# Side-chain edits across the interface of a minibinder with ThsB

## The starting design and its site

The starting design was an 85-residue minibinder that laid two helices and part of a sheet against the Thoeris protein ThsB, a TIR-like domain-containing protein from Bacillota. All structures and outcomes described here were computed, and none was measured in an experiment.

Target sequence: MKVNVFIPHRWNNNDFADISAILDRTKFSIRDYSVPSSSPFDSIDRRFNVDPQIQKQIKYASVVICSNRSANNSGMALDEIKFAISIGKPVVAVKITESTSSSISSLGVPVVAKRKDSLEAWISQNI

Starting binder sequence: QYDSKNYVMVLKTKGEISQKVKREIGGASVVGTVMIIPPNDPNFDKFLKILRDNGLDPEIKVVSKEEGYKIYQQAFDELIKLDEQ

Predicted starting complex, target first:
């Protein structure tokens, strides 16, 4: 089964690599539309909280998968999660840190264990 | 000498940049065969080695941010056309 993913993330930690490696061990064929929060898009159109190209990538994703940490860093990664929720995309957080950021919790984003089985089960049930 | 405020470096490969390679790179906007970094990115040599070690020796050019954005948009549009989804 092909699954298109978008992973909101920052480039200065390993959360993208960790989530991506878990996804590669699942039964799914993964298509990844993610970008790091610092990209050429940040400076081109300031009228949008999420750049229109990034909105398009989120719209084409089947699921948005974030770290329980990355939304806590605020800025673009959090805005991308909020946008995904606003358009009805399935959103799930992977438990990378012991504590879940208040931003993830207050948005009602479910959190799954940092395990192939947990992420695979969640995706199968929610897309 | 290109500043990072107005310019980006575009690395274009002949083959798709796989998920494994994206994990090693970590710090760049990647879609399909296109990778975008700042023109003076301190990790340039590292990124180039990762690409070359995976058989993806890129064509490299420095362009305006506006042109880099268009190149990225076109690469994404081509990717979703190939997926037929």
């Amino acid at each position: 089964m092909k699954v298109n993913v978008f992973i909101p993330h920052r480039w200065n930690n390993n959360d993208f690599a960790d989530i991506s490696a878990i996804l590669d061990r699942t039964k799914f064929s993964i298509r990844d539309y993610s970008v790091p929060s610092s990209s050429p898009f940040d400076s081109i159109d300031r009228r949008f909280n999420v750049d229109p190209q990034i909105q398009k990538q989120i719209k084409y994703a089947s699921v948005v998968i974030c770290s329980n940490r990355s939304a806590n860093n605020s800025g673009m990664a959090l805005d991308e999660i909020k946008f995904a929720i606003s358009i009805g995309k399935p959103v799930v957080a992977v438990k990378i840190t012991e504590s879940t950021s208040s931003s993830i919790s207050s948005l009602g984003v479910p959190v799954v264990a940092k395990r192939k089985d947990s992420l695979e089960a969640w995706i199968s049930q929610n897309i | 000498q290109y500043d990072s405020k107005n310019y980006v470096m575009v690395l274009k490969t002949k083959g798709e940049i796989s998920q494994k390679v994206k994990r090693e790179i970590g710090g760049a906007s990647v879609v399909g065969t296109v990778m975008i970094i700042p023109p003076n990115d301190p990790n340039f040599d590292k990124f180039l080695k990762i690409l070359r070690d995976n058989g993806l020796d890129p064509e490299i050019k420095v362009v305006s941010k506006e042109e880099g954005y268009k190149i990225y948009q076109q690469a994404f549009d081509e990717l979703i056309k190939l997926d037929e989804q």

Binder helix 3 ran along much of the site. Its Tyr69, Tyr72 and Phe76 covered a target surface that included Tyr33, Val35, Phe41, Gln53 and Tyr60, while its Asp77 and Asp83 formed salt bridges with target Lys56 and Arg31, respectively. Binder helix 1 presented Gln19, Lys22 and Arg23 to a polar patch around target Ser20, Asp24 and Asp32. From the binder's sheet, Val8 and Ile36 rested against Pro40 in a target loop.

Each mutant was made from the current lead, meaning the best design up to that point, and was compared with it.

## Helix 1 and the C-terminal end of helix 3

The first mutant changed glutamine 19 to histidine in helix 1. The glutamine had hydrogen-bonded to target Ser20 and Asp32 and lain against the latter. The result was a predicted loss. Histidine touched target Ser20, Ile30 and Asp32 but directed its hydrogen bonding to Asp24, and binder Arg23 lost a hydrogen bond to target Ser20 and its contact with Ala17. The rigid ring probably fitted this polar network less well than the flexible amide.

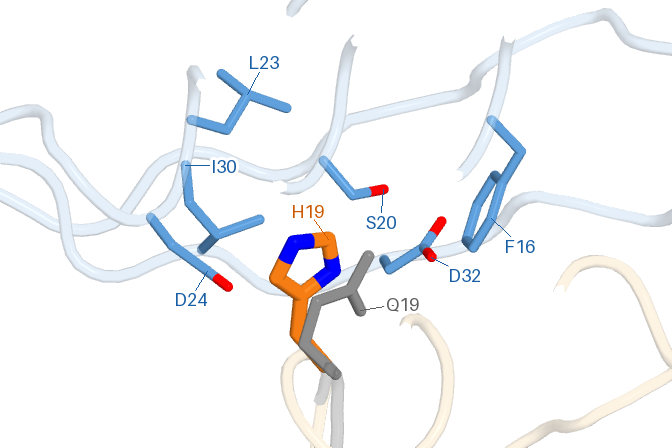
Glutamine 19 to histidine, with the old side chain in gray, the new one in orange and target residues, including Ser20, Asp24, Ile30 and Asp32, in blue. In every panel, a dashed line is a polar contact in that particular model; the text counts only contacts that most of the models share.

In helix 3, the edit of isoleucine 80 to valine shortened a side chain that had touched target Tyr33 and Tyr60. The prediction was essentially unchanged, and the starting design remained the current lead. Valine still reached target Tyr60 but no longer Tyr33, which suggested that the contact with Tyr33 from this position contributed little.

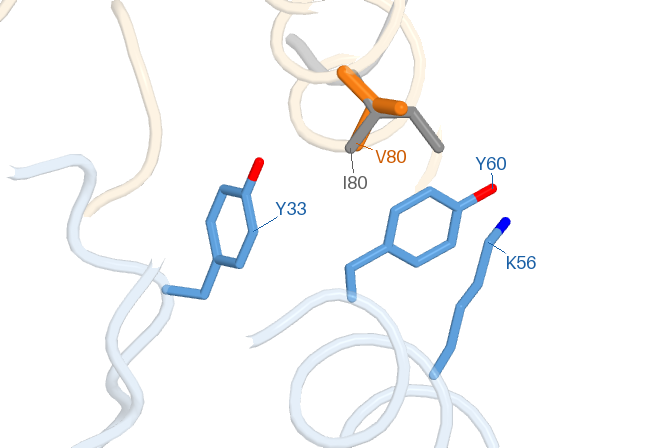
Isoleucine 80 to valine, shown with target Tyr33, Lys56 and Tyr60.

The neighboring edit, leucine 79 to lysine, replaced a residue that had leaned on target Arg31 and Tyr33. It gave a predicted gain, and this mutant became the current lead. The lysine only grazed target Tyr33, but contacts shifted elsewhere. Binder Lys22 moved its hydrogen bond from the backbone of target Asp32 to that of Ser34, binder Asp83 moved a backbone hydrogen bond from target Lys2 to Arg31, and binder Glu16 lost its salt bridge with that arginine. These exchanges did not clearly explain the gain.

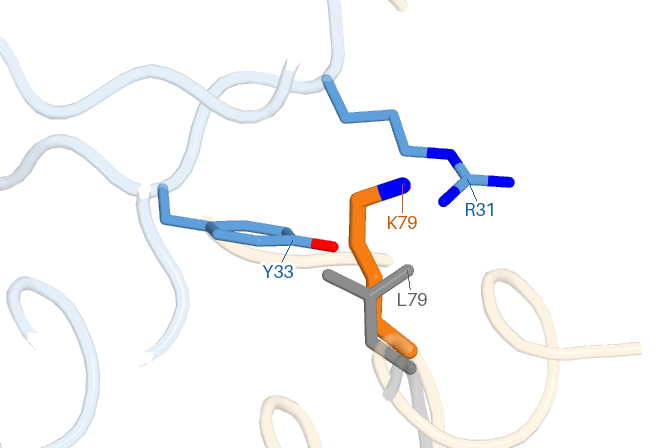
Leucine 79 to lysine, shown with target Arg31 and Tyr33.

A double mutant in the same helix combined aspartate 77 to glutamate with isoleucine 80 to asparagine. The aspartate had formed a salt bridge with target Lys56, and the isoleucine had lain against target Tyr33 and Tyr60. A large predicted loss followed. The binder could not be placed reliably on the target, so no new contacts could be read. Asparagine tends to weaken helices, and a longer acid might have altered the salt bridge, but neither edit could be singled out.

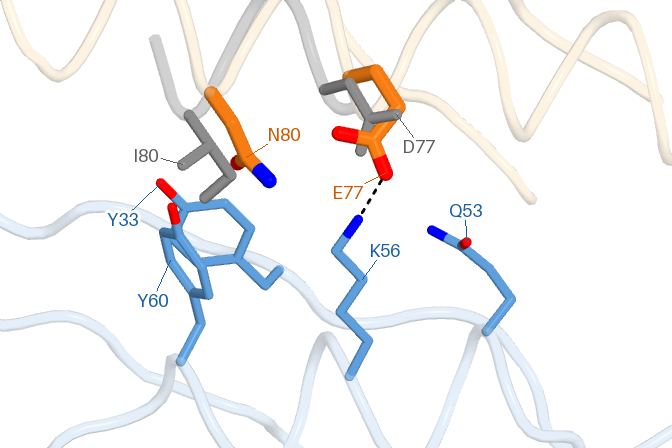
Aspartate 77 to glutamate and isoleucine 80 to asparagine, shown with target Tyr33, Gln53, Lys56 and Tyr60.

## The patches around target Ser20, Pro40 and Gln53

Arginine 23 to threonine in helix 1 was paired with isoleucine 36 to lysine in strand 3. The arginine had stretched over target Ala17, Ser20 and Ala21, with a hydrogen bond to Ser20 and a salt bridge to Asp24, while the isoleucine had touched target Pro40. Together the edits produced a predicted loss. Threonine merely brushed target Phe16, Ala17 and Ser20, and lysine scarcely reached target Phe41 and Asp42. Both positions had given up close contacts, so either could have been responsible.

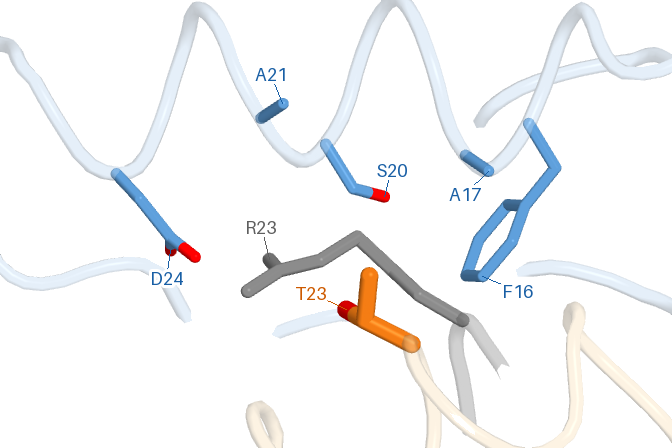
Arginine 23 to threonine, shown with target Phe16, Ala17, Ser20, Ala21 and Asp24.

Midway along helix 3, glutamine 73 to glutamate altered a residue that had rested on target Gln53. The predicted loss was large. Glutamate kept that contact, but binder Tyr69, one turn away, lost its hold on target Asp51 and the Gln53 backbone and bonded to the backbone of target Pro40 instead. A negative charge may have been poorly tolerated in the region of target Asp51, disturbing the tyrosine even though the edit hardly changed side-chain shape.

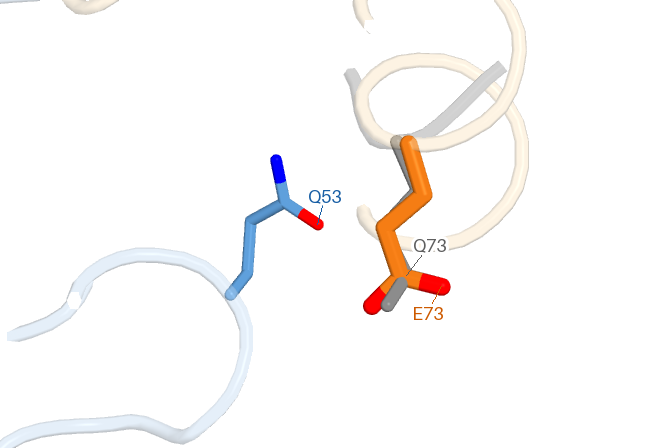
Glutamine 73 to glutamate, shown with target Gln53.

The next mutant carried arginine 23 to tyrosine alone, replacing the side chain that had lain along the target helix and bonded to its Ser20 and Asp24. This registered as a predicted loss. The ring settled against target Phe16 and Ser20 without a hydrogen bond or salt bridge. Aromatic contact apparently did not compensate for a long, positively charged side chain facing target Asp24.

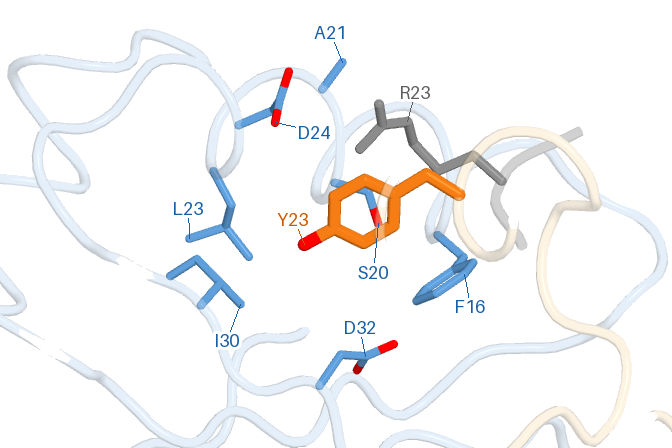
Arginine 23 to tyrosine, with target residues including Phe16, Ser20, Ala21 and Asp24.

In strand 1, valine 8 to methionine lengthened a residue that made only glancing contact with target Ser39 and Pro40 in the current lead. The mutant showed a predicted loss. Methionine sat more fully against target Pro40, so the contacts did not account for the outcome. One possibility was that the branched valine, which favors strands, better supported the binder's own sheet.

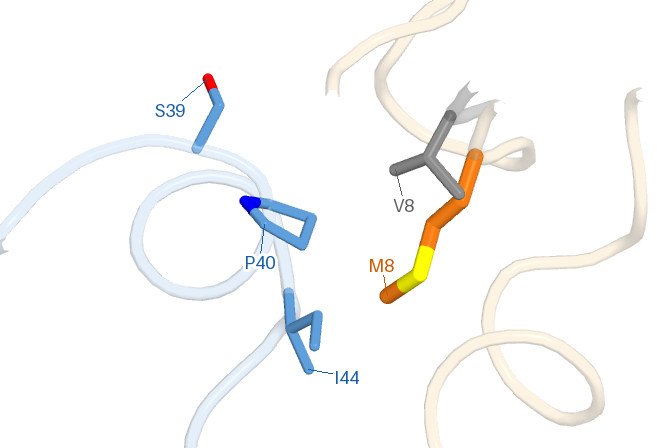
Valine 8 to methionine, shown with target Ser39, Pro40 and Ile44.

Another double mutant joined arginine 23 to glutamate with tyrosine 69 to arginine. The original arginine had bonded to target Ser20 and Asp24. The tyrosine, in helix 3, had nestled against target Phe41, Asp51 and Gln53, hydrogen-bonding to Asp51 and the Gln53 backbone. The combination brought a predicted loss. Binder Glu23 still touched target Ser20 but placed its charge near the likewise negative Asp24. Binder Arg69 contacted target Pro40 and Phe41, bonded to the Pro40 backbone and formed a salt bridge with Asp51. Charge repulsion was a plausible cause, although its effect could not be separated from removal of the tyrosine.

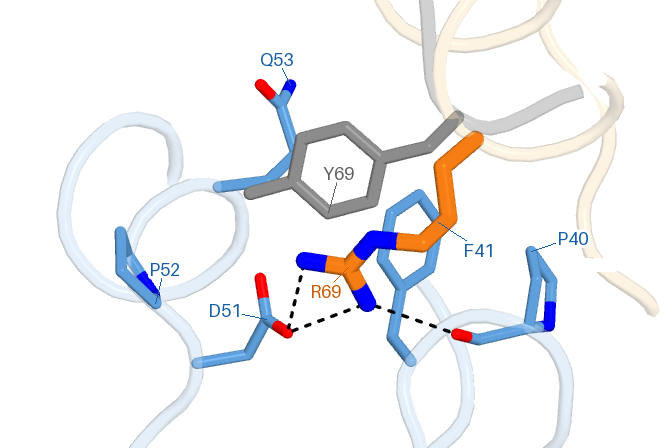
Tyrosine 69 to arginine, shown with target Pro40, Phe41, Asp51, Pro52 and Gln53.

The single edit of tyrosine 69 to phenylalanine removed only the hydroxyl from the residue that had touched target Phe41 and bonded to target Asp51 and the Gln53 backbone. It caused a large predicted loss. The ring left Asp51 and Gln53 for the target's nonpolar Pro40, Phe41 and Ile44, and binder Lys65 lost a salt bridge with target Asp42. The hydroxyl thus appeared to anchor the ring at a boundary between nonpolar and polar surface, a setting well suited to tyrosine.

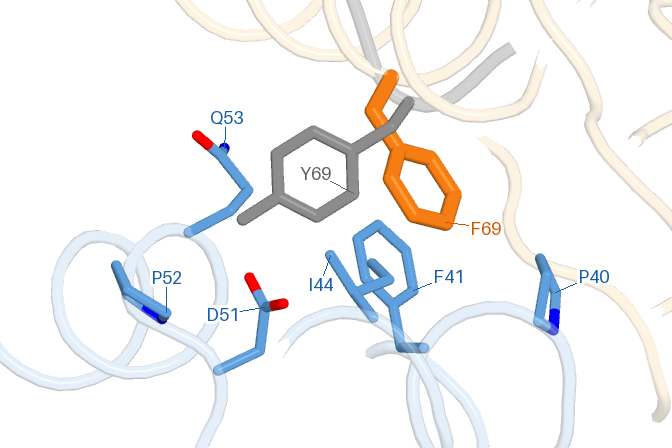
Tyrosine 69 to phenylalanine, with target residues including Pro40, Phe41, Ile44, Asp51 and Gln53.

## The binder's sheet and flanking helices

In strand 2, serine 29 to tyrosine replaced a small residue that had hydrogen-bonded to the backbone of target Ser39. A predicted gain resulted, and Tyr29 joined Lys79 in the current lead. The tyrosine lay against target Val35, Pro36, Ser39, Pro40, Phe41 and Ile54. Binder Val8 now engaged target Pro40 and Phe41, and binder Ile36 also reached that phenylalanine. The ring probably filled a largely nonpolar space along the target loop, where prolines offer good surfaces for an aromatic side chain.

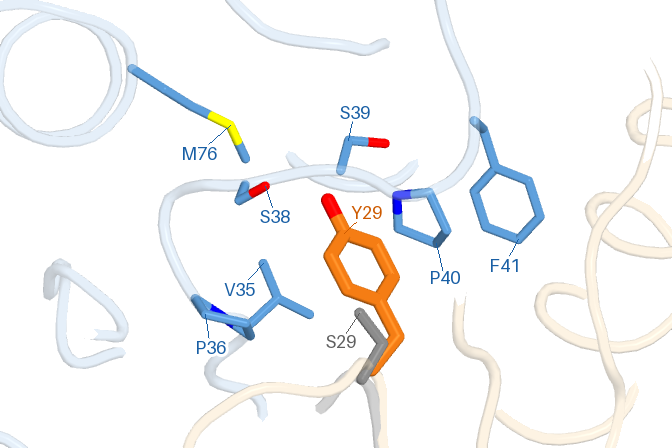
Serine 29 to tyrosine, with target residues including Val35, Pro36, Ser39, Pro40 and Phe41.

On helix 1, glutamine 19 to tyrosine put the same ring in place of the amide that had bonded to target Ser20 and Asp32. Here the outcome was a large predicted loss. Tyrosine touched target Ser20, Ile30 and Asp32 and bonded to the Ser20 backbone, but it made no hydrogen bond to Asp32. Binder Arg23 also lost contact with target Ala21. As with histidine, a ring seemed unable to reproduce the glutamine's hydrogen bonds and unsettled the nearby arginine.

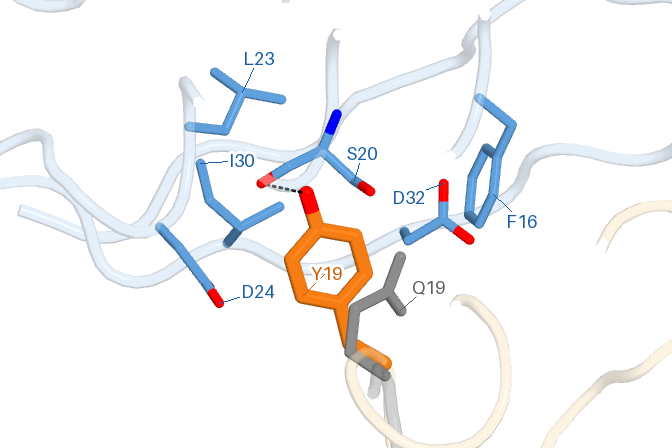
Glutamine 19 to tyrosine, with target residues including Ser20, Asp24, Ile30 and Asp32.

Valine 31 to methionine in strand 2 came together with isoleucine 80 to arginine in helix 3. The valine had made no consistent contact with the target, whereas the isoleucine had touched target Tyr33 and Tyr60. The pair yielded a predicted gain, and both edits passed into the current lead. Methionine reached target Tyr33 and Gln57, and arginine lay against target Tyr60. Among other shifts, binder Glu84 gained a hydrogen bond to target Tyr60, binder Phe76 lost contact with that ring, and binder Asp77 lost its salt bridge to target Lys56. The methionine's added reach, the rearrangement around target Tyr60, or both could have produced the gain.

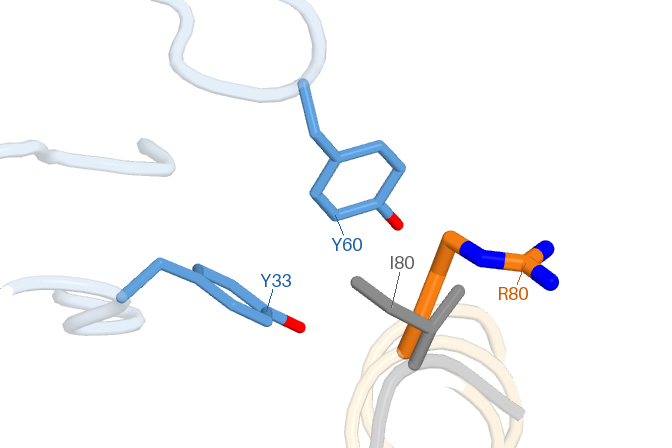
Isoleucine 80 to arginine, shown with target Tyr33 and Tyr60.

Tyrosine 29 to glutamate placed an acid where the ring had met target Val35, Pro36, Ser39, Pro40, Phe41 and Ile54. This led to a predicted loss. Glutamate touched target Val35, Ser39 and Pro40 and hydrogen-bonded to Ser39, but it missed the rest of that surface. Binder Val8, Ile36 and Lys65 also lost contacts with the target loop. The added hydrogen bond seemed a poor exchange for broad nonpolar coverage.

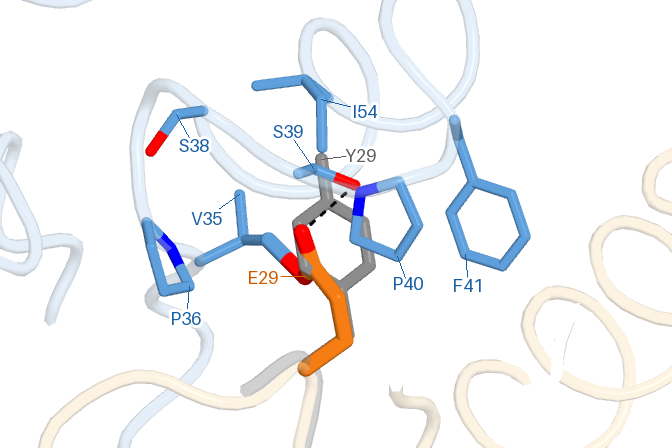
Tyrosine 29 to glutamate, with target residues including Val35, Pro36, Ser39, Pro40, Phe41 and Ile54.

In helix 3, arginine 80 to lysine exchanged one basic residue for another at a position that had touched target Tyr60. Neither a gain nor a loss was predicted, and the current lead kept its arginine. Lysine rested on the same target ring, suggesting that arginine's guanidinium group was not specifically required.

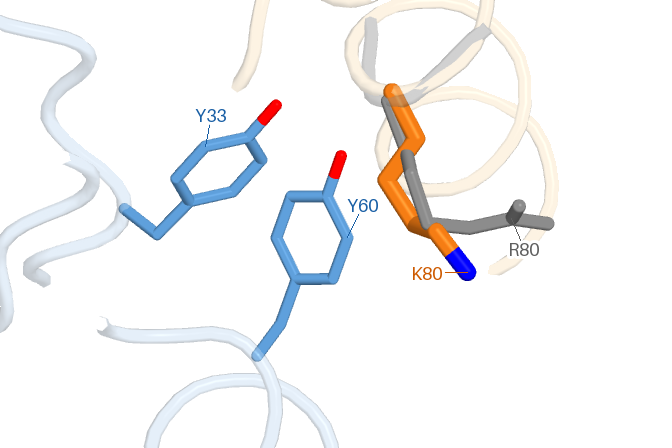
Arginine 80 to lysine, shown with target Tyr33 and Tyr60.

## The target loop from Val35 to Phe41

With tyrosine 29 to methionine, a flexible nonpolar chain replaced the ring that had spanned this loop and reached target Ile54. The edit incurred a predicted loss. Methionine retained contact with target Val35, Ser39, Pro40 and Phe41, but not with Pro36 or Ile54. Hydrophobic character alone appeared insufficient, and the breadth and rigidity of the ring probably mattered as well.

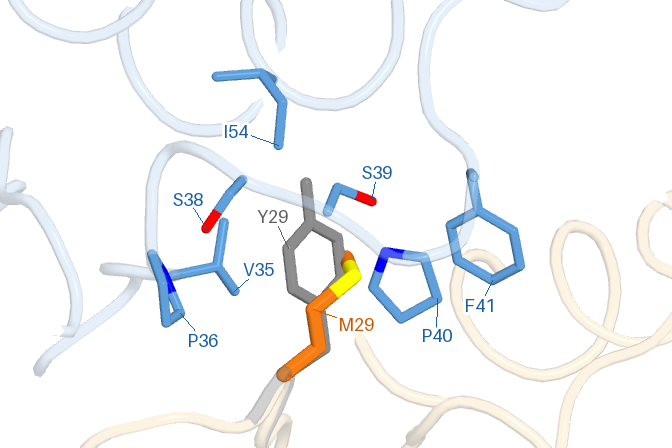
Tyrosine 29 to methionine, with target residues including Val35, Pro36, Pro40, Phe41 and Ile54.

In strand 3, isoleucine 36 to valine trimmed a side chain that had sat against target Pro40 and Phe41. The prediction stayed about level, so isoleucine was retained. Valine touched the same target residues, although binder Tyr72 lost contact with target Val35. Either branched, nonpolar residue seemed adequate for this part of the loop.

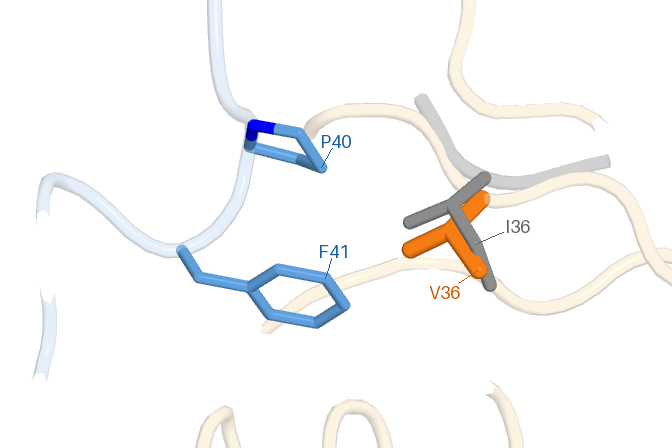
Isoleucine 36 to valine, shown with target Pro40 and Phe41.

Tyrosine 29 to arginine introduced a positive charge where the ring had covered the target loop and Ile54. A large loss was predicted. Arginine touched target Ser39 and bonded to the backbone of target Ser38, leaving the tyrosine's nonpolar partners behind. Binder Val8 and Lys65 lost contact with target Phe41, and the lysine's salt bridge to target Asp42 disappeared. The charged group was probably too costly to bury against this surface.

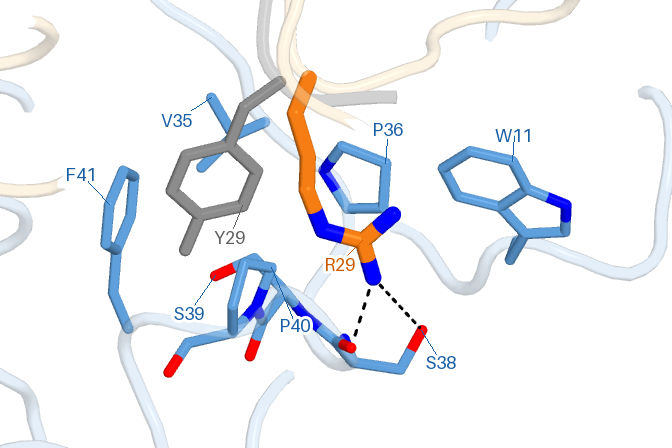
Tyrosine 29 to arginine, with target residues including Trp11, Val35, Ser38, Ser39 and Phe41.

Tyrosine 29 to serine restored the starting residue in place of the ring that had contacted the target loop and Ile54, now with binder Met31 and Arg80 present. The reversion gave a predicted loss. Serine only skimmed target Val35, Pro36, Ser39 and Pro40, and binder Val8 and Lys65 again parted from target Phe41. This supported the inference that tyrosine both filled the space and helped its neighbors engage the loop.

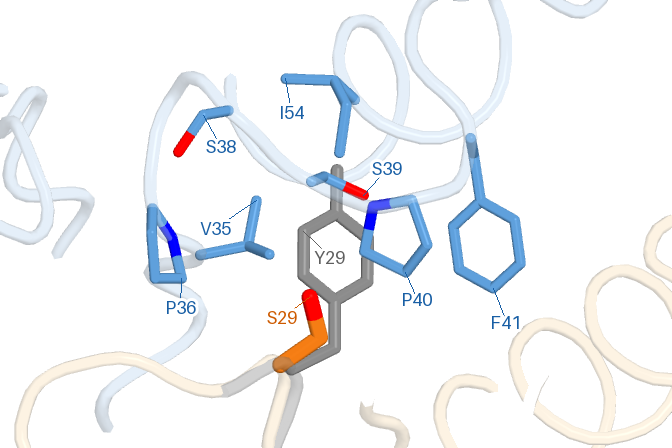
Tyrosine 29 to serine, with target residues including Val35, Pro36, Ser39, Pro40 and Phe41.

## The whole interface

The best design overall carried serine 29 to tyrosine, valine 31 to methionine, leucine 79 to lysine and isoleucine 80 to arginine. It represented a large predicted gain over the starting design, and its interface was modelled with confidence.

Final binder sequence: QYDSKNYVMVLKTKGEISQKVKREIGGAYVMGTVMIIPPNDPNFDKFLKILRDNGLDPEIKVVSKEEGYKIYQQAFDEKRKLDEQ

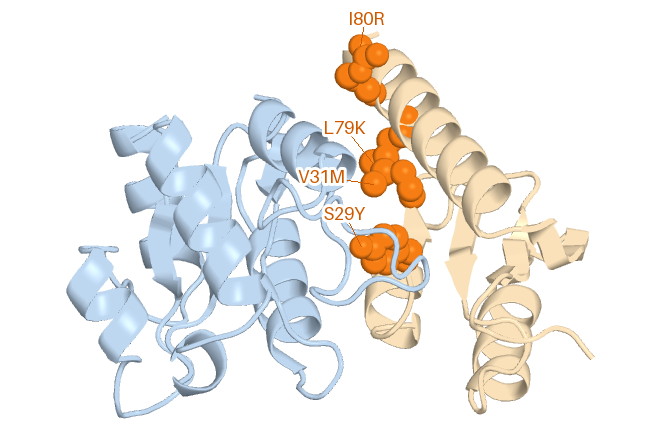
The whole final complex, with the target in pale blue, the binder in pale orange and the side chains that differ from the start as orange spheres.

Around the target's Val35 to Phe41 loop, the predictions favored broad aromatic coverage from tyrosine at binder position 29, supported by valine at 8 and isoleucine or valine at 36. On helix 3 they favored tyrosine at 69, with its hydroxyl available to target Asp51, and neutral glutamine at 73. On helix 1 they favored glutamine at 19 and arginine at 23, facing target Ser20, Asp24 and Asp32. Binder Lys22, Tyr72, Phe76 and Asp83 also formed much of the modelled interface, although they were never varied.

Near target Tyr33 and Tyr60, the predictions preferred lysine to leucine at binder position 79 and favored methionine at 31 together with arginine or lysine at 80. They disfavored rings at 19 or 23, methionine at 8, removal of the hydroxyl at 69, an acid at 73, and glutamate at 77 combined with asparagine at 80. At position 29, the small, flexible and charged alternatives all fell short of tyrosine in the predictions, with arginine the most costly.